Q: The target is a LytTR family transcriptional regulator from Dyadobacter luteus, possibly just one domain of it, and the binder is a nanobody.

Target sequence: MGRTIFLSPDMITFMEGEGNYTYIYTTSGKKYLVSKTLKSLAMNLDSDFVRVHKSYLVNTKYVVERIEEERTLKMSCGKEVSISRRKMKEITGILDHADISATA

Starting nanobody: QVQLQESGGGLVQAGGSLRLSCVASGRTDGLVATVWFRQAPGKERKFVAAIAGSSTEYAESVKGRFTISRDNAKNTVHLQMNSLKPEDTAVYYCHSVDYLRRKEYWGKGTQVTVSS

This is the structural model for those sequences.
Amino acid sequence: MGRTIFLSPDMITFMEGEGNYTYIYTTSGKKYLVSKTLKSLAMNLDSDFVRVHKSYLVNTKYVVERIEEERTLKMSCGKEVSISRRKMKEITGILDHADISATA
Amino acid sequence: QVQLQESGGGLVQAGGSLRLSCVASGRTDGLVATVWFRQAPGKERKFVAAIAGSSTEYAESVKGRFTISRDNAKNTVHLQMNSLKPEDTAVYYCHSVDYLRRKEYWGKGTQVTVSS
Repeated sequence: MGRTIFLSPDMITFMEGEGNYTYIYTTSGKKYLVSKTLKSLAMNLDSDFVRVHKSYLVNTKYVVERIEEERTLKMSCGKEVSISRRKMKEITGILDHADISATA
Repeated sequence: QVQLQESGGGLVQAGGSLRLSCVASGRTDGLVATVWFRQAPGKERKFVAAIAGSSTEYAESVKGRFTISRDNAKNTVHLQMNSLKPEDTAVYYCHSVDYLRRKEYWGKGTQVTVSS
């Protein structure tokens, strides 16, 4: 076992769960496989990380585009992530930001 | 809006050094990560180095030779490139993400040419 990886949450764009394993995607577009579940990893992450699908946990800081007709988020690393139908309204609200005065 | 401007490119002999700068101007309060990419003619843009918060990441081909750093007072990210090789020849672009406005920005690029 030679996979010691220290990844700051600030470098993580999103995570993809696969059974007992998770792929962690960074700002570079690289992915890292860890032997922890998506649920387990989410316990130590702040509220910027949002579960958008049973298989996806996204860092909302790195969402750069919403493709609403396809229920898809484009992440800054170039990857696209699906949003489950049940989560669509919640995710839209989070991404629209409540501070309208900052858009001037 | 945010504007990114690269500088510091040029012609250098193999083994030499260059220091690139990416200066951010405009409404920079939401910028969270800066990534350097490079693109050789006819090739796809490739990752070089990234900085977000106190964390950095490097492409394997540049580890030990390149160092990314940030000067927050000047809204500038630097890429120190040492031990340059001809294969480092490319246009270098900086890229950043504004998390408050959900936008990404690219600089226009700066040419680096390493002669053998």

How does the starting design sit?

A: All structures and outcomes here are computed, and none has been measured. Numbering runs sequentially along each chain, without an antibody scheme.

In CDR1, Val32 and Ala33 rest against target Tyr62, and Arg27 hydrogen-bonds to the backbone of target Ala102. Framework Phe47 lies against target Ser28. In CDR2, Ala52 touches target Asp10 and Met11, while Ser55 hydrogen-bonds to target Ser8 and touches Met11. Binder Glu57 hydrogen-bonds to target Thr26, Ser28 and Tyr32, and the backbone of binder Tyr58 to target Lys30. From CDR3, Val97 meets target Tyr62, Tyr99 meets target Lys61, and Arg102 hydrogen-bonds to the backbone of target Thr60.

Q: What happens with p.Ser55Pro and p.Glu57Arg, both in CDR2?

A: The pair is predicted to be very harmful, leaving no reliable pose. Proline lacks the hydroxyl that binder Ser55 offers target Ser8. Arginine puts a long, positive hydrogen-bond donor where binder Glu57 accepts bonds from target Thr26, Ser28 and Tyr32. Either could matter, and the starting design remains the running best.

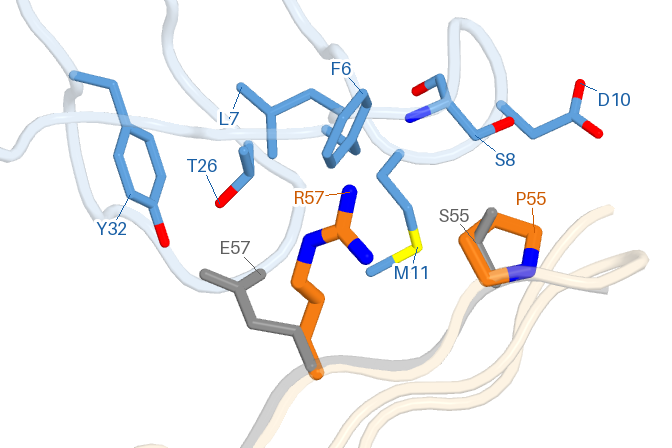
Edits p.Ser55Pro and p.Glu57Arg laid onto the earlier pose near target Ser8, Met11, Thr26 and Tyr32, with old side chains gray, new ones orange and target residues blue. Throughout, dashed lines are the polar contacts of just the one model drawn; the text counts only contacts that most of the models share.

Q: How about p.Val35Ser in CDR1 with p.Tyr99Gln in CDR3?

A: This design outperforms the start in silico and becomes the running best. Binder Val35 only grazes target Thr27, and serine has no lasting contact there. Glutamine lies against target Lys61, as tyrosine did. Elsewhere, binder Val32 gains contact with Lys61, and binder Glu104 forms a salt bridge with target Lys74. Smaller side chains may let the loops settle differently, but neither edit can be credited alone.

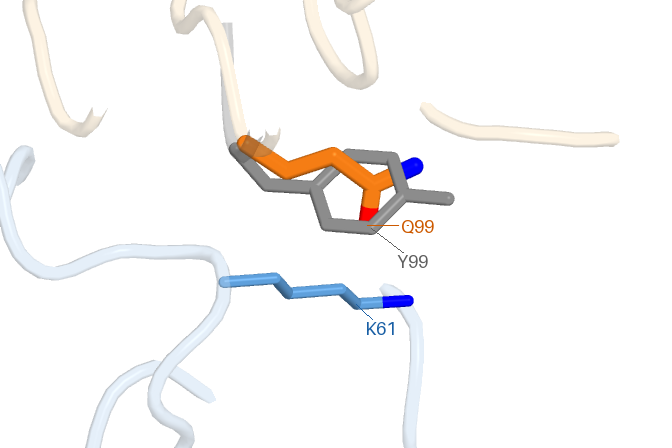
Edit p.Tyr99Gln beside target Lys61.

Q: What does p.Thr56Arg do in CDR2?

A: It is predicted to be harmless, with no gain either. Threonine and arginine both just brush target Met11, so the added length and charge apparently find no partner. Binder Thr56 stays.

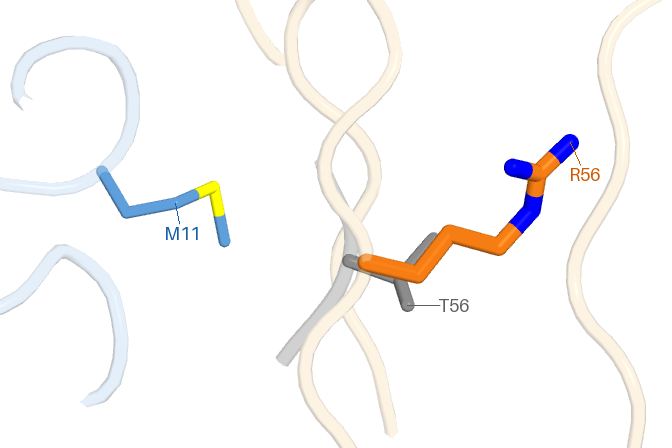
Edit p.Thr56Arg near target Met11.

Q: And p.Gln99Gly in CDR3?

A: The modelled interface improves, and this becomes the running best. Glutamine rests on target Lys61, whereas glycine hardly reaches it, so the contacts do not explain the gain. Glycine can adopt backbone angles that strain other residues, which might help CDR3 fit.

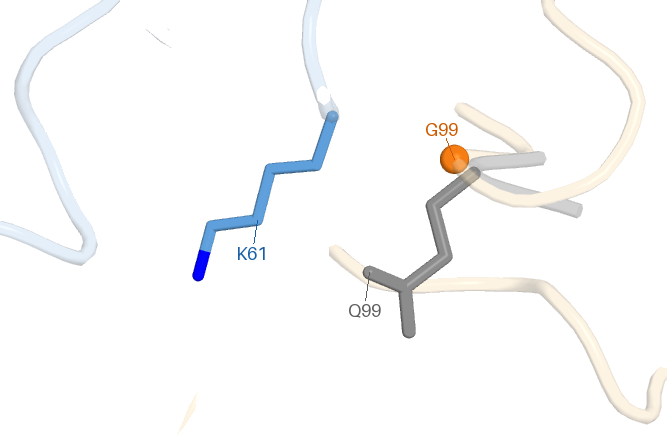
Edit p.Gln99Gly beside target Lys61.

Q: What of p.Gly53Glu in CDR2 together with p.Arg102Asn in CDR3?

A: The calculation strongly disfavors them and finds no dependable placement for the binder. Binder Gly53 sits at the edge of target Asp10, so glutamate could bring crowding and charge repulsion. In the running best, binder Arg102 hydrogen-bonds to the backbone of target Thr60, leans on Thr60 and Val63, and forms a salt bridge with target Asp99. Asparagine is neutral and may be too short to substitute. Neither edit is kept.

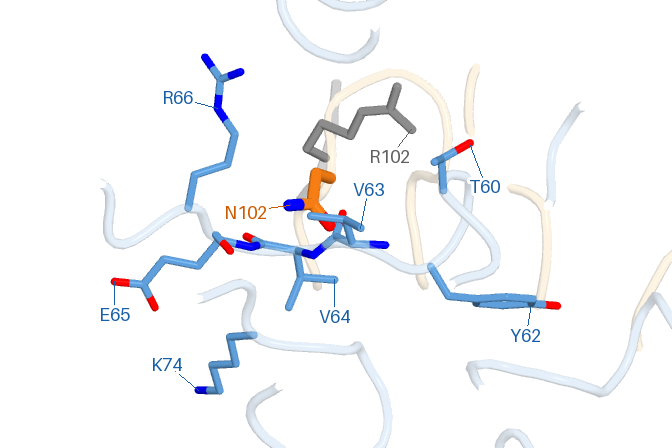
Edit p.Arg102Asn laid onto the earlier pose near target Thr60, Tyr62 and Val63.

Q: How does p.Arg102His fare?

A: The predicted effect is positive, making this the running best. Histidine gives up the salt bridge to target Asp99 but hydrogen-bonds to the backbone of both target Thr60 and Val63. It also nestles against target Leu95 and Ala98. A compact ring with polar nitrogens seems to suit a site where exposed backbone lies beside nonpolar side chains.

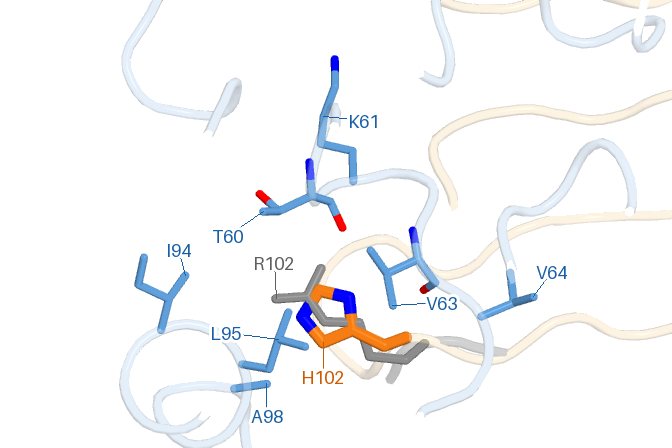
Edit p.Arg102His among target Thr60, Val63, Leu95 and Ala98.

Q: Back in CDR2, what follows from p.Ser55Gly?

A: The predicted effect is neutral. Glycine loses the hydrogen bond to target Ser8 and keeps only a faint touch on Ser8 and Met11. That suggests the serine's bond adds little, perhaps because water can satisfy the same groups. The running best keeps Ser55.

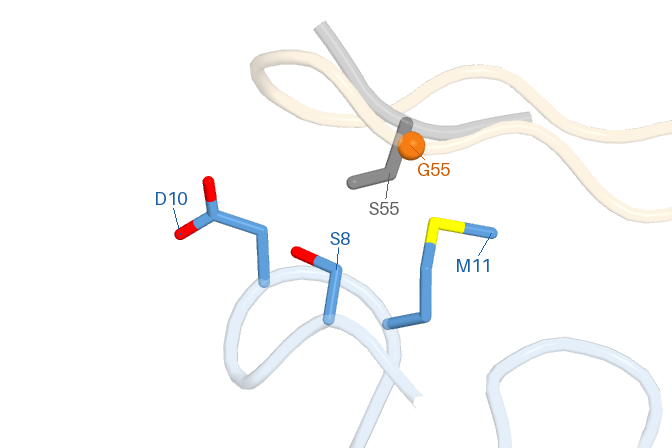
Edit p.Ser55Gly near target Ser8 and Met11.

Q: What about p.Arg101Trp and p.Lys103Leu in CDR3?

A: The modelled interface deteriorates sharply, and no trustworthy pose emerges. Beforehand, binder Arg101 lies against target Ala102, and binder Lys103 skims target Val63 and Val64. The edits put hydrophobic side chains in place of flexible, charged ones on either side of binder His102, which could disturb its seating. Both are dropped.

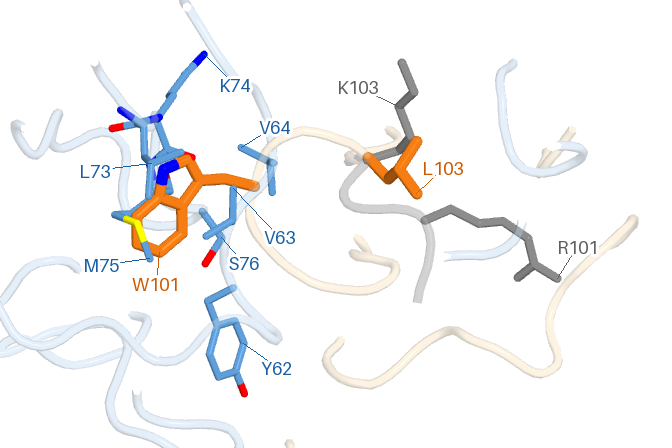
Edits p.Arg101Trp and p.Lys103Leu laid onto the earlier pose near target Tyr62, Val63 and Val64.

Q: And p.Arg27Leu in CDR1 with p.Val97Gly in CDR3?

A: This design underperforms by a wide margin in silico, with no credible pose, and is set aside. By this stage binder Arg27 scarcely touches target Ser101, whereas binder Val97 fits against target Tyr62 and Ser76. Removing the valine side chain could leave a gap and loosen CDR3, though the leucine's share cannot be separated.

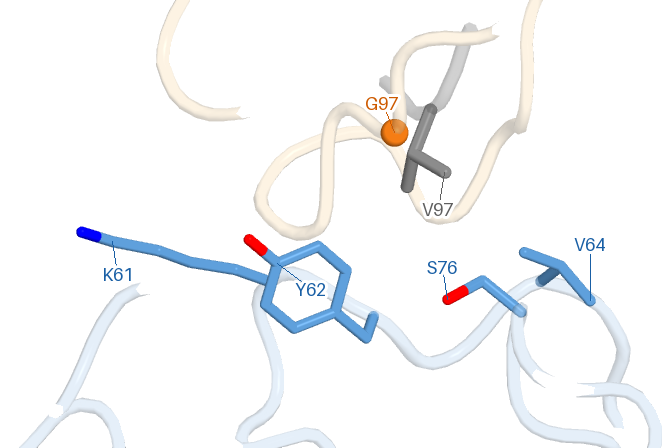
Edit p.Val97Gly near target Tyr62 and Ser76.

Q: What comes of p.Ala33Trp in CDR1 plus p.Lys103Phe in CDR3?

A: The predicted effect is strongly negative, so neither is carried forward. Tryptophan keeps alanine's contact with target Tyr62 and also reaches target Thr27. Phenylalanine only grazes target Val64, where lysine grazed Val63 too. Binder Val97 shifts from target Ser76 to Val64, hinting that the added bulk displaces the binder, although either ring could be responsible.

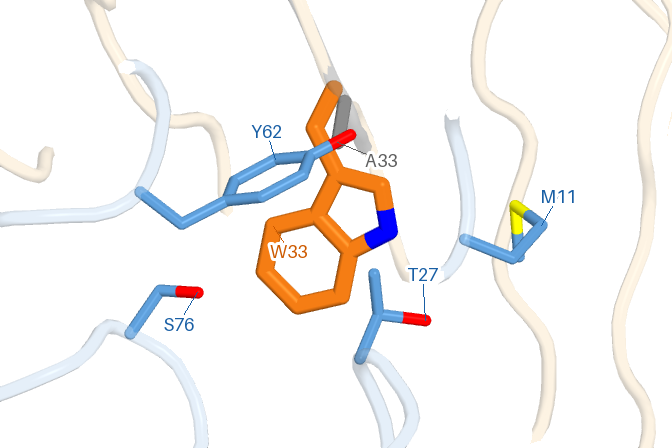
Edit p.Ala33Trp near target Thr27 and Tyr62.

Q: How do p.Arg101Tyr and p.Lys103Asp fare in CDR3?

A: They are disfavored by the calculation and are not kept. Tyrosine loses arginine's contact with target Ala102 and merely brushes target Asp99. Aspartate, like lysine, stays at the fringe of target Val63 and Val64. Between the edits, binder His102 loses its hydrogen bond to the Val63 backbone, which suggests that its neighbors help position it.

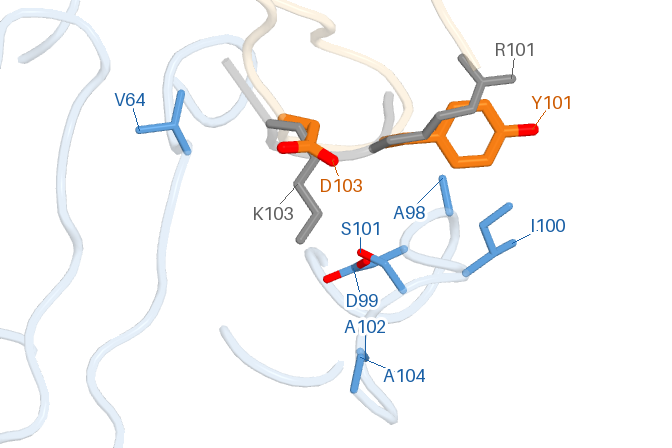
Edits p.Arg101Tyr and p.Lys103Asp near target Val64, Asp99 and Ala102.

Q: What if p.Gly99Tyr restores the starting residue in CDR3?

A: The design underperforms the running best in silico. Tyrosine regains a firm contact with target Lys61, where glycine only skims Thr60 and Lys61, but binder Glu57 stops packing against target Ser28. Since glycine is favored over both glutamine and tyrosine, small size or backbone freedom seems more valuable here than contact with Lys61. Gly99 stays.

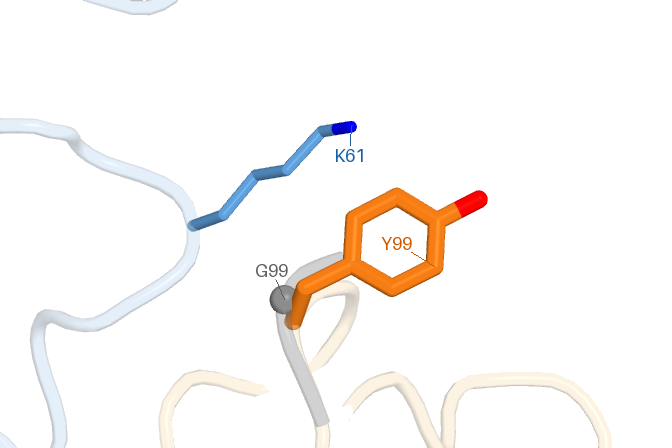
Edit p.Gly99Tyr beside target Lys61.

Q: What is the result of p.His102Lys?

A: It is predicted to be harmful. Lysine still hydrogen-bonds to the backbone of target Thr60 and touches Val63, but it loses the Val63 backbone bond and the packing against target Leu95 and Ala98. Binder Leu100 gains a contact with target Ala102, evidently too little to compensate. Like arginine, lysine seems to fit this site less well than the ring, so His102 remains.

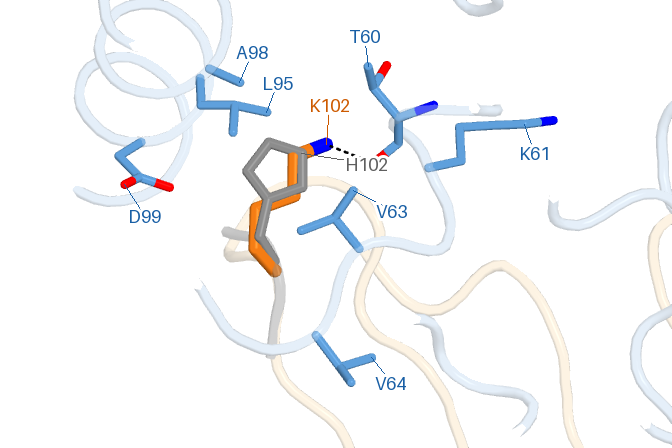
Edit p.His102Lys among target Thr60, Val63, Leu95 and Ala98.

Q: Further along CDR3, what does p.Glu104Ala do?

A: The modelled interface holds about level. Alanine keeps the contact with target Val64 and gives up the salt bridge to target Lys74. That ion pair apparently contributes little, as is common when charges are exposed to water. The running best retains Glu104.

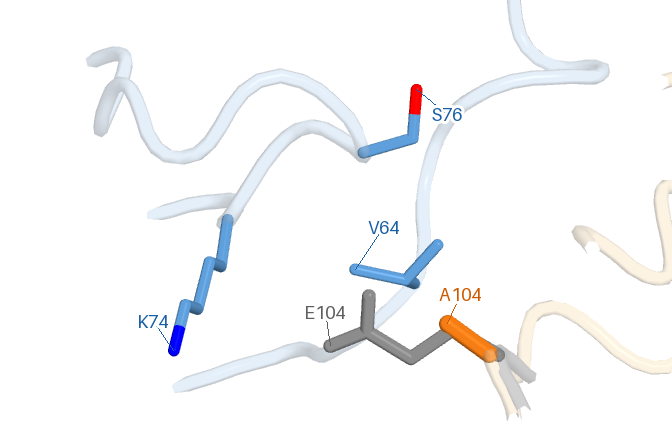
Edit p.Glu104Ala near target Val64 and Lys74.

Q: And p.Glu104Trp at the same position?

A: The calculation disfavors it, so glutamate stays. Tryptophan spreads across target Val64, Lys74 and Ser76, without the salt bridge. Alanine loses that bridge at no evident cost, so the likelier problem is the large ring, which may crowd this patch of target strand and loop.

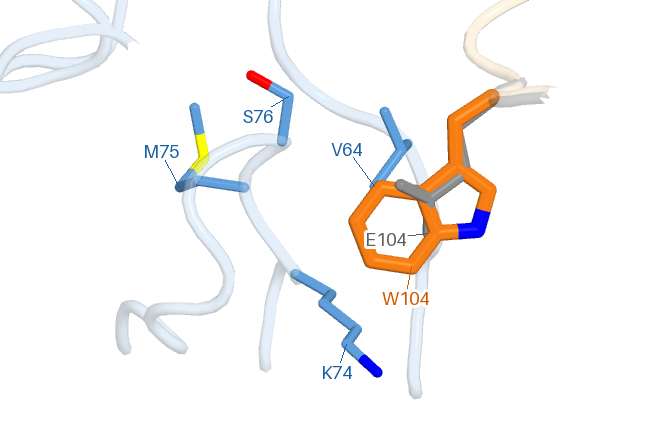
Edit p.Glu104Trp near target Val64, Lys74 and Ser76.

Q: What about p.Tyr105Trp, also in CDR3?

A: It performs about the same in silico and is not adopted. Neither ring makes a steady contact with the target, which may explain why the exchange is tolerated. Binder Val32 loses its contact with target Lys61, with no clear consequence.

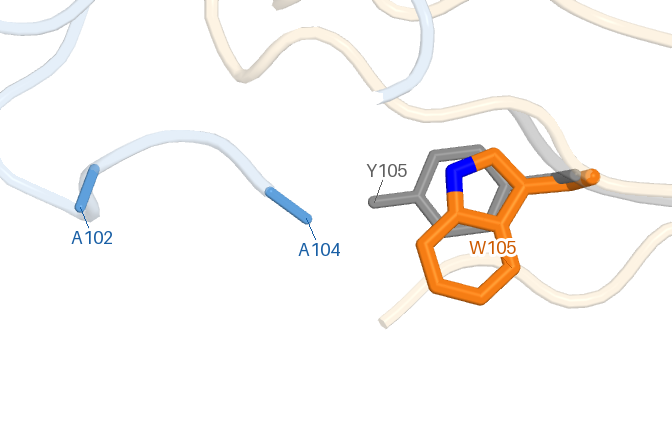
Edit p.Tyr105Trp with target Ala102 and Ala104.

Q: How does p.Ser55Met in CDR2 work with p.Arg101Met in CDR3?

A: The modelled interface deteriorates, and the running best stands. Binder Met55 touches target Ser8 and Met11 without serine's hydrogen bond, while binder Met101 leaves target Ala102 and barely reaches target Asp99. Binder Ala52 loses target Asp10, and binder His102 loses its bond to the backbone of target Val63. Binder Val97 gains target Val64, but binder Lys63 comes close to the like charge of target Lys30. These scattered changes suggest a shifted pose that cannot be assigned to one edit.

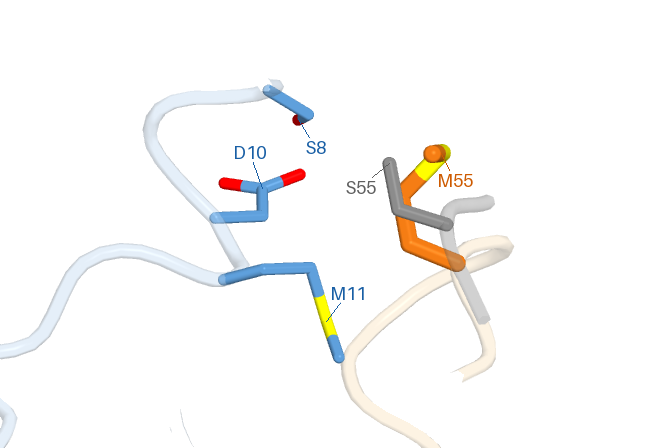
Edit p.Ser55Met near target Ser8, Asp10 and Met11.

Q: Which design is best overall?

A: The one carrying p.Val35Ser, p.Tyr99Gly (by way of glutamine) and p.Arg102His. It far outperforms the start in silico, and its interface is predicted with confidence.

Final nanobody: QVQLQESGGGLVQAGGSLRLSCVASGRTDGLVATSWFRQAPGKERKFVAAIAGSSTEYAESVKGRFTISRDNAKNTVHLQMNSLKPEDTAVYYCHSVDGLRHKEYWGKGTQVTVSS

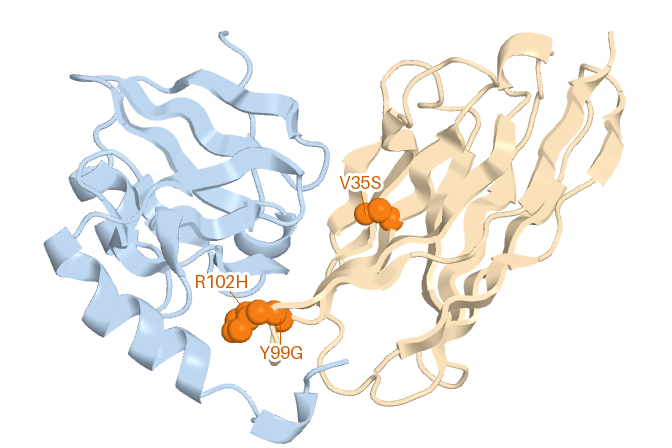
The whole final complex, with the target pale blue, the binder pale orange and side chains that differ from the start shown as orange spheres.

Q: What does this target want from a binder?

A: The predictions favor histidine at binder position 102, where it bonds to the backbone of target Thr60 and Val63 and rests against Leu95 and Ala98. They favor glycine at binder position 99, even at the expense of contact with target Lys61.

The best model also sets compact nonpolar side chains, binder Val32, Ala33 and Val97, around target Tyr62, and uses binder Glu57 to hydrogen-bond with target Thr26, Thr27 and Ser28. Binder Arg101 and Lys103 flank the histidine. Every design that changes Ala33, Glu57, Val97, Arg101 or Lys103 fares worse, but always with a second edit, so the case for keeping each is tentative.

There is latitude elsewhere on the binder: glycine is tolerated at 55, arginine at 56, alanine at 104 and tryptophan at 105. The predictions advise against long, positive side chains at 102, tyrosine at 99, tryptophan at 104, and changes that pull the histidine off the target backbone. On this surface, they favor a close fit over added bulk or salt bridges.